Interviewer: The target is a Methanomicrobiales redox protein, a regulator of disulfide bond formation, or possibly one domain of it: MRGADETIPDFSDLTCTNLMIRLKMLLKKAPDGTPVVCYVRRDQKDTVETPFSRSGYEVKVHKADTNRYRVSLTKCEEEPDL

The starting binder is an antibody Fv: VH: QVQLVQSGAEVKKPGSSVKVSCKASGGSIRNYAISWVRQAPGQGLEWMGWILRALRVDNYAQKFQGRVIITADESSNTAYMELNSLKSEDTAVYYCAKIRRSQIIPGVVSDWLGMDIWGQGTMVTVSS VL: DIVLTQTPLSLPVSLGDQASISCRSSQSLLGSKGNTYLHWYLQKPGQSPKLLIYKVSNRLSGVPDRFSGSGSGTDFTLKISRVEAEDLGVYFCSQNFGATRYTFGAGTKLELK

The two are predicted to dock like this:
């Protein structure tokens, strides 16, 4: 019962360095085109959004509660011919 | 064992909406990726979308974007699919199905396999 | 969307025959991390679809070993080594390349001659 529940990982207590390490680890495990989801602090929001947007990710940010934002990162798949 | 039981058949007029329910047992709907698939009479399968309540994510087939709303209610352990602006072409059996996942990695919405547990289907007839 | 083309659309057989069903994808299903999300279902008359094989070749628990899946890239095959009466119905291939968006082939009806 307890411990089997799927949850959104909360990175709001991490340093900027550790946040980026954790996100890159999760993104390595996700196939391209699939989202990675986590909670971040308000002051981490731009630290995530700007660099990943520049690197070809779709970044979605939703306010979760007073101090946390839910962030979804999706690497856009490369399409050689459309 | 996980089971999905759907609401009964419905007859609807064009322009109306339908909301089909999918009640889970043997586990919490919060942790299931629940998919909706339809099958017109004598036709193949058409994926509509899915929801994973635990990660607060969903995805919709482009054909249905804007017309379908998929939700999940943890308190009743039930997922719902609402299809709006019905047309005669929407006459079909509507299935809910649980997507099999090979492993769960917190925060990763991937490594989804086929749909391993299916509801019994709900016939929706849209007649003018 | 990725289109899956199944051939044949109808496959008449005698019981005990080997059956082979083809699924061709409009683009490669090999993911950048080496996964291929190609699955096979059987739908018997009046029933919901039933998953048989996931990720090309992995049989779901309880699926007889006379079913085998193979293929890579754009070309995939489901084989039934000795068809039994309970195997009759419509077979669908399905893909979720990129892990979250599904499409289905049009189906292959396995039926008695």
């Amino acid at each position: 019962m307890r411990g089997a529940d799927e949850t959104i990982p909360d990175f709001s207590d991490l340093t900027c360095t550790n946040l980026m390490i954790r996100l890159k680890m999760l993104l390595k495990k996700a196939p391209d085109g699939t989202p990675v989801v986590c909670y971040v602090r308000r002051d981490q929001k731009d630290t995530v959004e700007t660099p990943f947007s520049r690197s070809g990710y779709e970044v979605k940010v939703h306010k979760a509660d007073t101090n946390r934002y839910r962030v979804s990162l999706t690497k856009c798949e490369e399409e050689p011919d459309l | 064992q996980v089971q999905l039981v759907q609401s009964g058949a419905e007859v609807k007029k064009p322009g109306s909406s339908v909301k089909v329910s999918c009640k889970a047992s043997g586990g919490s709907i919060r942790n299931y990726a629940i998919s909706w698939v339809r099958q017109a009479p004598g036709q193949g399968l058409e994926w509509m979308g899915w929801i994973l309540r635990a990660l607060r994510v969903d995805n919709y087939a482009q054909k249905f974007q804007g017309r379908v709303i998929i939700t999940a209610d943890e308190s009743s352990n039930t997922a719902y699919m609402e299809l709006n602006s019905l047309k005669s072409e929407d006459t079909a059996v509507y299935y809910c199905a649980k997507i099999r996942r090979s492993q769960i990695i917190p925060g990763v919405v991937s490594d989804w396999l086929g749909m391993d547990i299916w509801g019994q289907g709900t016939m929706v007839t849209v007649s003018s | 969307d990725i289109v899956l083309t199944q051939t044949p659309l109808s496959l008449p057989v005698s019981l005990g025959d080997q059956a082979s069903i083809s699924c061709r994808s409009s683009q490669s299903l090999l993911g950048s991390k080496g996964n291929t999300y190609l699955h096979w279902y059987l739908q018997k008359p009046g029933q919901s679809p039933k998953l048989l094989i996931y990720k090309v070749s992995n049989r779901l628990s309880g699926v007889p070993d006379r079913f085998s899946g193979s293929g890579s890239g754009t070309d995939f095959t489901l084989k039934i080594s000795r068809v039994e009466a309970e195997d009759l119905g419509v077979y669908f291939c399905s893909q979720n390349f990129g892990a979250t968006r599904y499409t289905f082939g049009a189906g292959t009806k396995l039926e008695l001659k």

Where do they meet?

Designer: Binder residues carry HC or LC, for heavy or light chain, and are numbered sequentially along each. The HC loops face the target's acidic Asp5 and Glu6 and nearby Ile8, with CDR-H3 extending to Leu26, Lys29 and Val37. The LC meets the target loop around Asp32. All structures and binding effects here are computed predictions, not measurements.

Interviewer: Say we mutate HC asparagine 31 to serine and HC alanine 54 to isoleucine. Gain, loss or no real change?

Designer: A predicted loss. In the parent, our best design so far, HC Asn31 hydrogen-bonds to target Asp5 and the Glu6 backbone, while HC Ala54 rests against Glu6. The mutant has no reliable pose, so the cause is unclear.

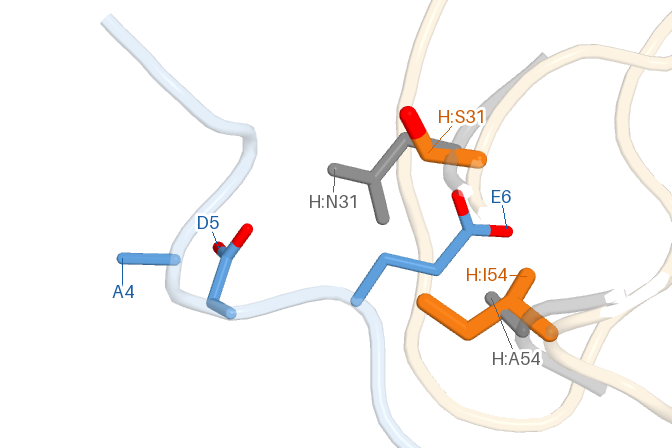
HC asparagine 31 to serine and alanine 54 to isoleucine near target Ala4, Asp5 and Glu6, with old side chains gray, new ones orange and the target blue. The close-ups each come from a single predicted structure, whose polar contacts are dashed; the description keeps to bonds found in a majority of the models.

Interviewer: Which way does binding move with HC arginine 30 to asparagine and LC threonine 100 to asparagine?

Designer: Downward, in the model. HC Arg30's salt bridge to target Asp5 and hydrogen bond to the Glu6 backbone disappear, and LC Asn100 only grazes target Thr34, where threonine packed. Either loss could matter.

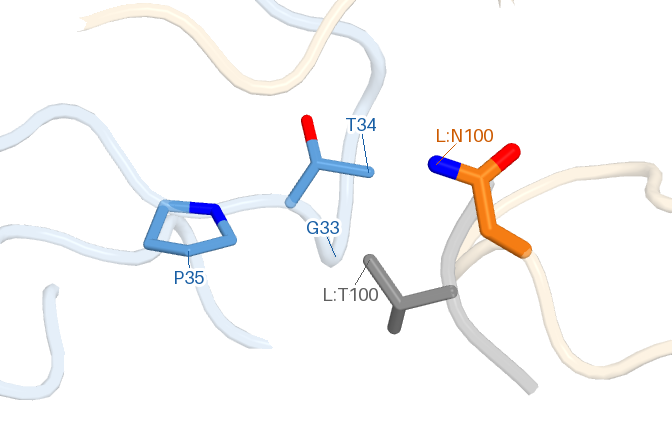
LC threonine 100 to asparagine beside target Gly33, Thr34 and Pro35.

Interviewer: Does HC arginine 30 to asparagine with HC leucine 52 to arginine favour binding or disfavour it?

Designer: The prediction strongly disfavours it. The arginine that paired with target Asp5 goes again, while HC Leu52 only brushed target Glu6. Without a dependable pose, their effects cannot be separated.

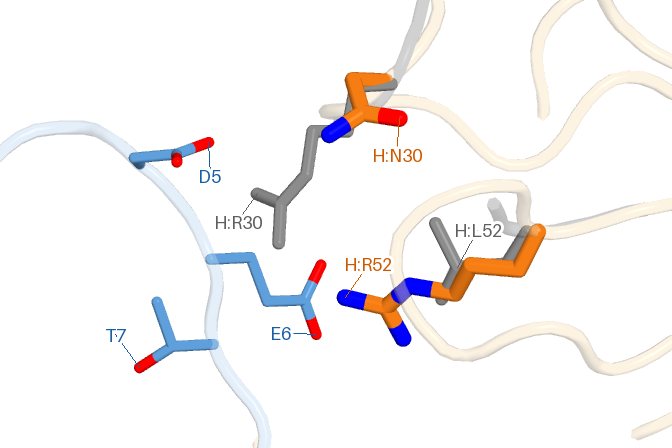
HC arginine 30 to asparagine and leucine 52 to arginine, overlaid on the parent's pose near target Asp5, Glu6 and Thr7.

Interviewer: Take HC arginine 56 to tyrosine and HC arginine 101 to histidine. Gain or loss?

Designer: A predicted gain, making this the parent. HC Arg56 sat against target Arg70, positive beside positive. Tyrosine packs against both Arg70 and Ile8, plausibly relieving repulsion while covering hydrophobic surface. HC Gly107 also gains a backbone hydrogen bond to target Thr7. The design improves even though HC His101 gives up the salt bridge to target Glu6.

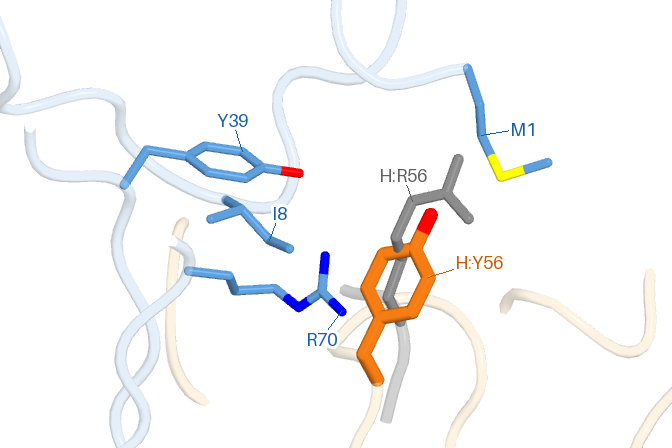
HC arginine 56 to tyrosine among target Ile8, Tyr39 and Arg70.

Interviewer: What direction for HC alanine 54 to leucine and HC tryptophan 112 to tyrosine?

Designer: Downward, as computed. HC Leu54 gains packing against target Thr7, but HC Tyr112 touches target Thr34 without tryptophan's hydrogen bond, and LC contacts with target Pro31 and Gly33 go. A looser hold on that loop may be responsible.

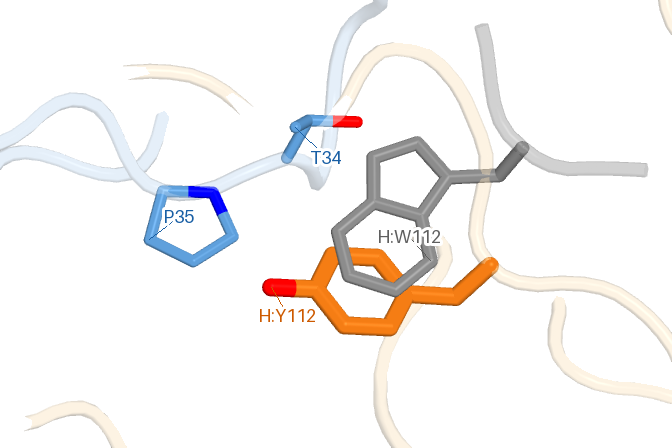
HC tryptophan 112 to tyrosine beside target Thr34 and Pro35.

Interviewer: Is binding favoured by HC proline 106 to asparagine and HC glycine 107 to isoleucine?

Designer: It is predicted to be heavily disfavoured, with no trustworthy pose. In the parent, HC Pro106 lies against target Pro9, and HC Gly107 pairs its backbone with target Thr7 and Val37. Such a close approach may leave no room for a bulky side chain.

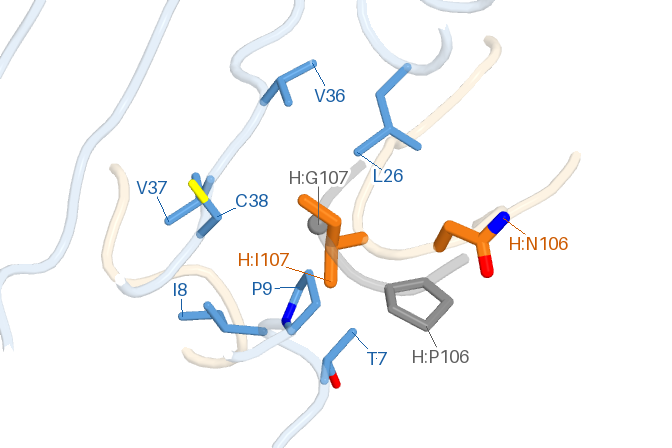
HC proline 106 to asparagine and glycine 107 to isoleucine near target Thr7, Pro9 and Val37.

Interviewer: Suppose we mutate LC glycine 31 to arginine and LC serine 32 to aspartate. Gain or loss?

Designer: A modelled gain, and both carry forward. The local contacts don't explain it: LC Arg31 has no stable partner, and LC Asp32 trades a hydrogen bond to target Asp32 for a like-charge pairing. Changes elsewhere may help, as LC Ala99 gains a backbone hydrogen bond to target Gly33 and HC Trp112 moves from target Thr34 to Pro35.

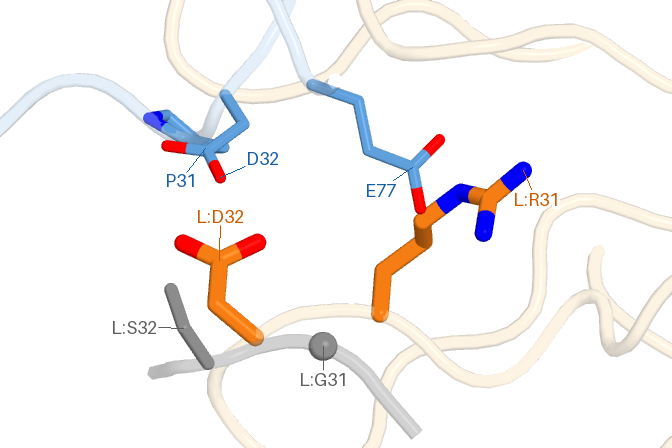
LC glycine 31 to arginine and serine 32 to aspartate near target Pro31, Asp32 and Glu77.

Interviewer: Where does binding go with LC phenylalanine 97 to leucine and LC glycine 98 to alanine?

Designer: Down, by prediction. LC Phe97 lies across target Asp32, Gly33 and Glu77, whereas leucine finds no lasting contact, perhaps lacking the ring's reach. LC Ala98, like glycine, only skims the target, and LC Ala99 loses its backbone bond.

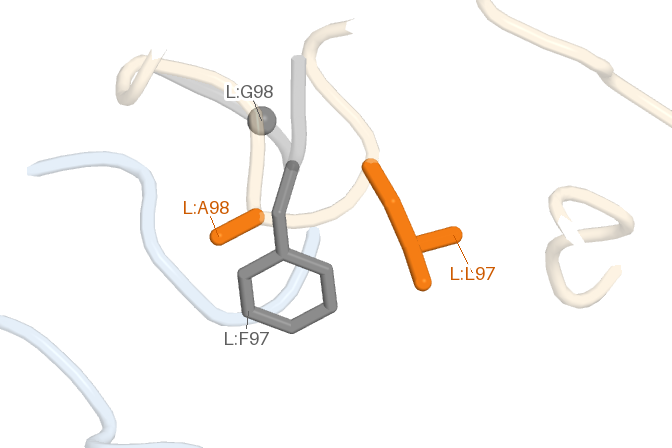
LC phenylalanine 97 to leucine and glycine 98 to alanine, with the parent overlaid on the new pose and no target residue near enough to draw.

Interviewer: Do LC phenylalanine 97 to proline and LC alanine 99 to serine favour binding?

Designer: They disfavour it in the model. LC Ser99 still hydrogen-bonds to target Gly33, but proline hardly reaches target Asp32 and Glu77, and HC Trp112 leaves target Pro35. Again, losing phenylalanine's packing is a likely cause.

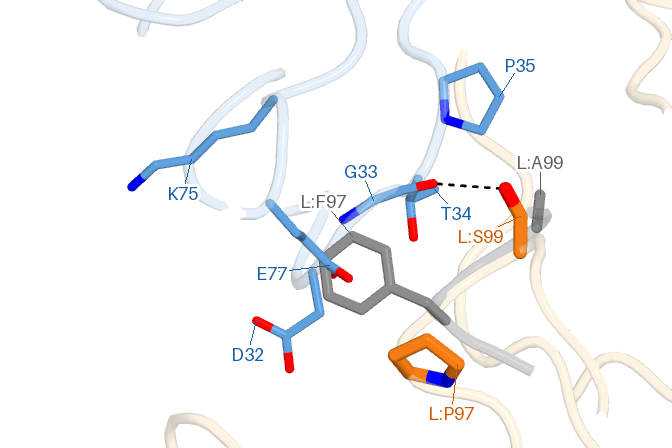
LC phenylalanine 97 to proline and alanine 99 to serine near target Asp32, Gly33 and Glu77.

Interviewer: Gain or loss for HC aspartate 58 to tryptophan and HC glycine 107 to arginine?

Designer: A large predicted loss, without a credible pose. HC Asp58 only grazed target Lys60, whereas HC Gly107 bonded to the target backbone. Crowding at that glycine would fit both of its replacements, though neither comes alone.

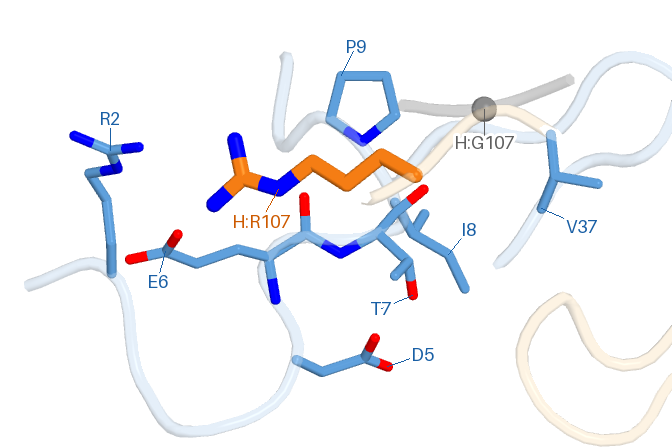
HC glycine 107 to arginine, overlaid on the parent's pose near target Thr7, Ile8 and Val37.

Interviewer: Which direction for HC asparagine 31 to tyrosine and HC histidine 101 to arginine?

Designer: Upward, the model predicts, and this becomes the parent. Neither old residue held a steady contact. Now HC Tyr31 packs against target Asp5, and HC Arg101 restores the salt bridge to target Glu6, so both plausibly contribute. The pose shifts: HC Leu55 settles against target Glu6 and Ile8, while HC Gly107 releases target Val37.

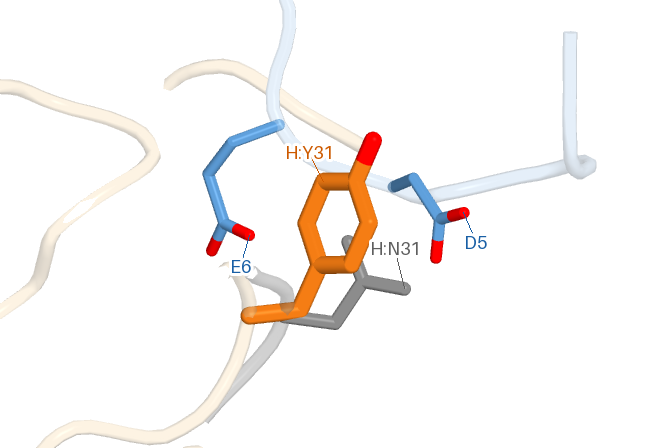
HC asparagine 31 to tyrosine beside target Asp5 and Glu6.

Interviewer: Do HC tyrosine 56 to phenylalanine and HC isoleucine 105 to threonine favour or disfavour binding?

Designer: Neither, the prediction suggests, so the parent stays. HC Phe56 keeps the packing with target Ile8 and Arg70, implying the hydroxyl is dispensable. The smaller HC Thr105 loosens contact with target Lys29 at little apparent cost.

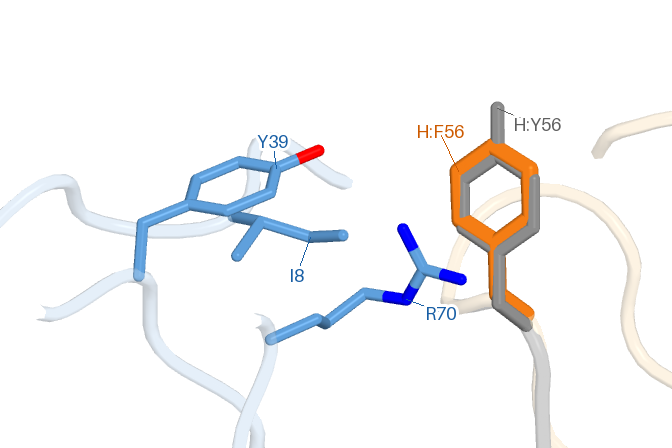
HC tyrosine 56 to phenylalanine among target Ile8, Tyr39 and Arg70.

Interviewer: Say we mutate HC valine 109 to tryptophan and LC phenylalanine 97 to arginine. Gain or loss?

Designer: A large computed loss. HC Trp109 adds target Lys29 and Pro31 to valine's contact with Ala30, but the binder repositions. LC Arg97 abandons phenylalanine's patch, despite its acidic residues, and merely brushes target Pro80. Added bulk or lost packing could be responsible.

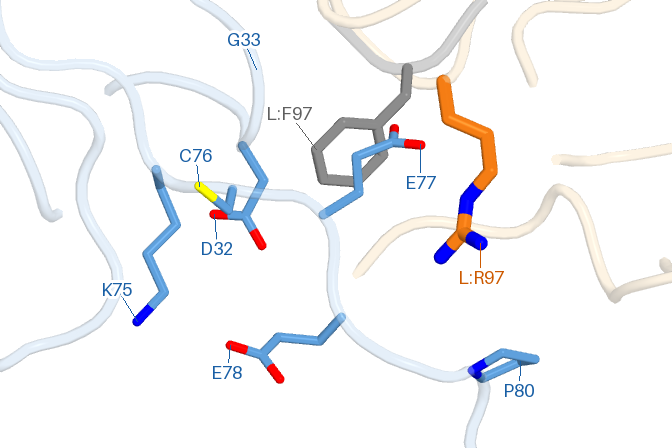
LC phenylalanine 97 to arginine near target Asp32, Glu77 and Pro80.

Interviewer: Which way for HC tyrosine 56 to asparagine and LC glutamine 27 to valine?

Designer: Sharply downward, in the model. HC Asn56 still contacts target Arg70, but both it and HC Leu55 lose target Ile8. Neither residue at LC 27 engages the target, which points toward the lost hydrophobic packing.

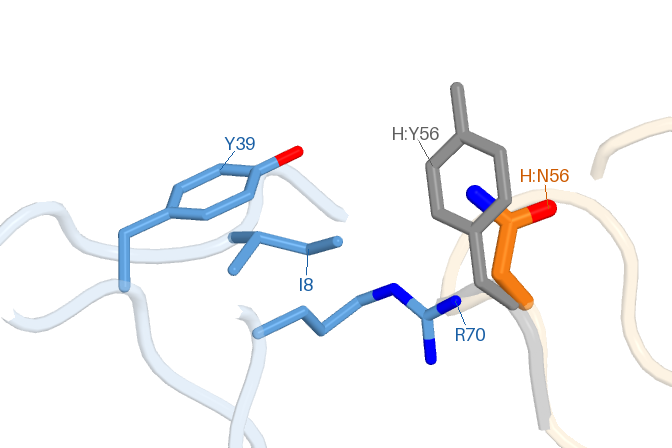
HC tyrosine 56 to asparagine among target Ile8, Tyr39 and Arg70.

Interviewer: Do HC isoleucine 105 to phenylalanine and LC phenylalanine 97 to tyrosine favour binding?

Designer: They are predicted to disfavour it strongly. HC Phe105 keeps target Lys29 and adds Leu26, but LC Tyr97 only skims target Asp32 and Glu77, and other HC contacts fall away. The extra hydroxyl may fit poorly, or the larger HC residue may unseat the binder.

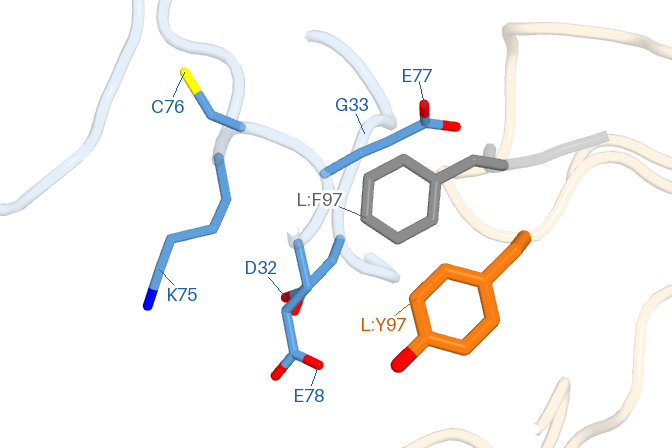
LC phenylalanine 97 to tyrosine near target Asp32, Glu77 and Glu78.

Interviewer: Which design is best overall?

Designer: The one combining HC asparagine 31 to tyrosine, HC arginine 56 to tyrosine, LC glycine 31 to arginine and LC serine 32 to aspartate, with HC Arg101 restored. It is predicted to bind far better than the start, through a confidently modelled interface: VH: QVQLVQSGAEVKKPGSSVKVSCKASGGSIRYYAISWVRQAPGQGLEWMGWILRALYVDNYAQKFQGRVIITADESSNTAYMELNSLKSEDTAVYYCAKIRRSQIIPGVVSDWLGMDIWGQGTMVTVSS VL: DIVLTQTPLSLPVSLGDQASISCRSSQSLLRDKGNTYLHWYLQKPGQSPKLLIYKVSNRLSGVPDRFSGSGSGTDFTLKISRVEAEDLGVYFCSQNFGATRYTFGAGTKLELK

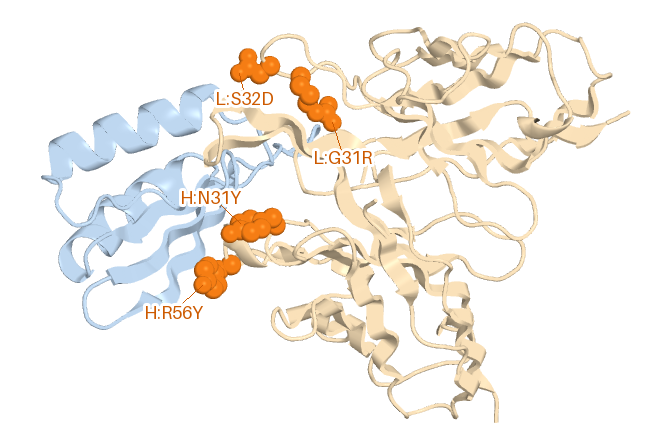
The final complex, with the target pale blue, the binder pale orange and side chains differing from the start as orange spheres.

Interviewer: What does this target want from a binder?

Designer: The predictions favour an aromatic ring at HC 56 against target Ile8 and Arg70, with HC Leu55 alongside, and HC Tyr31 and Arg101 facing target Asp5 and Glu6. They favour glycine at HC 107 for backbone pairing, and HC Trp112, LC Phe97 and LC Ala99 holding the target loop from Asp32 to Pro35. They argue against arginine or asparagine at HC 56, bulk at HC 107, and replacing LC Phe97, even with tyrosine. Because the mutations come in pairs, each preference remains an inference.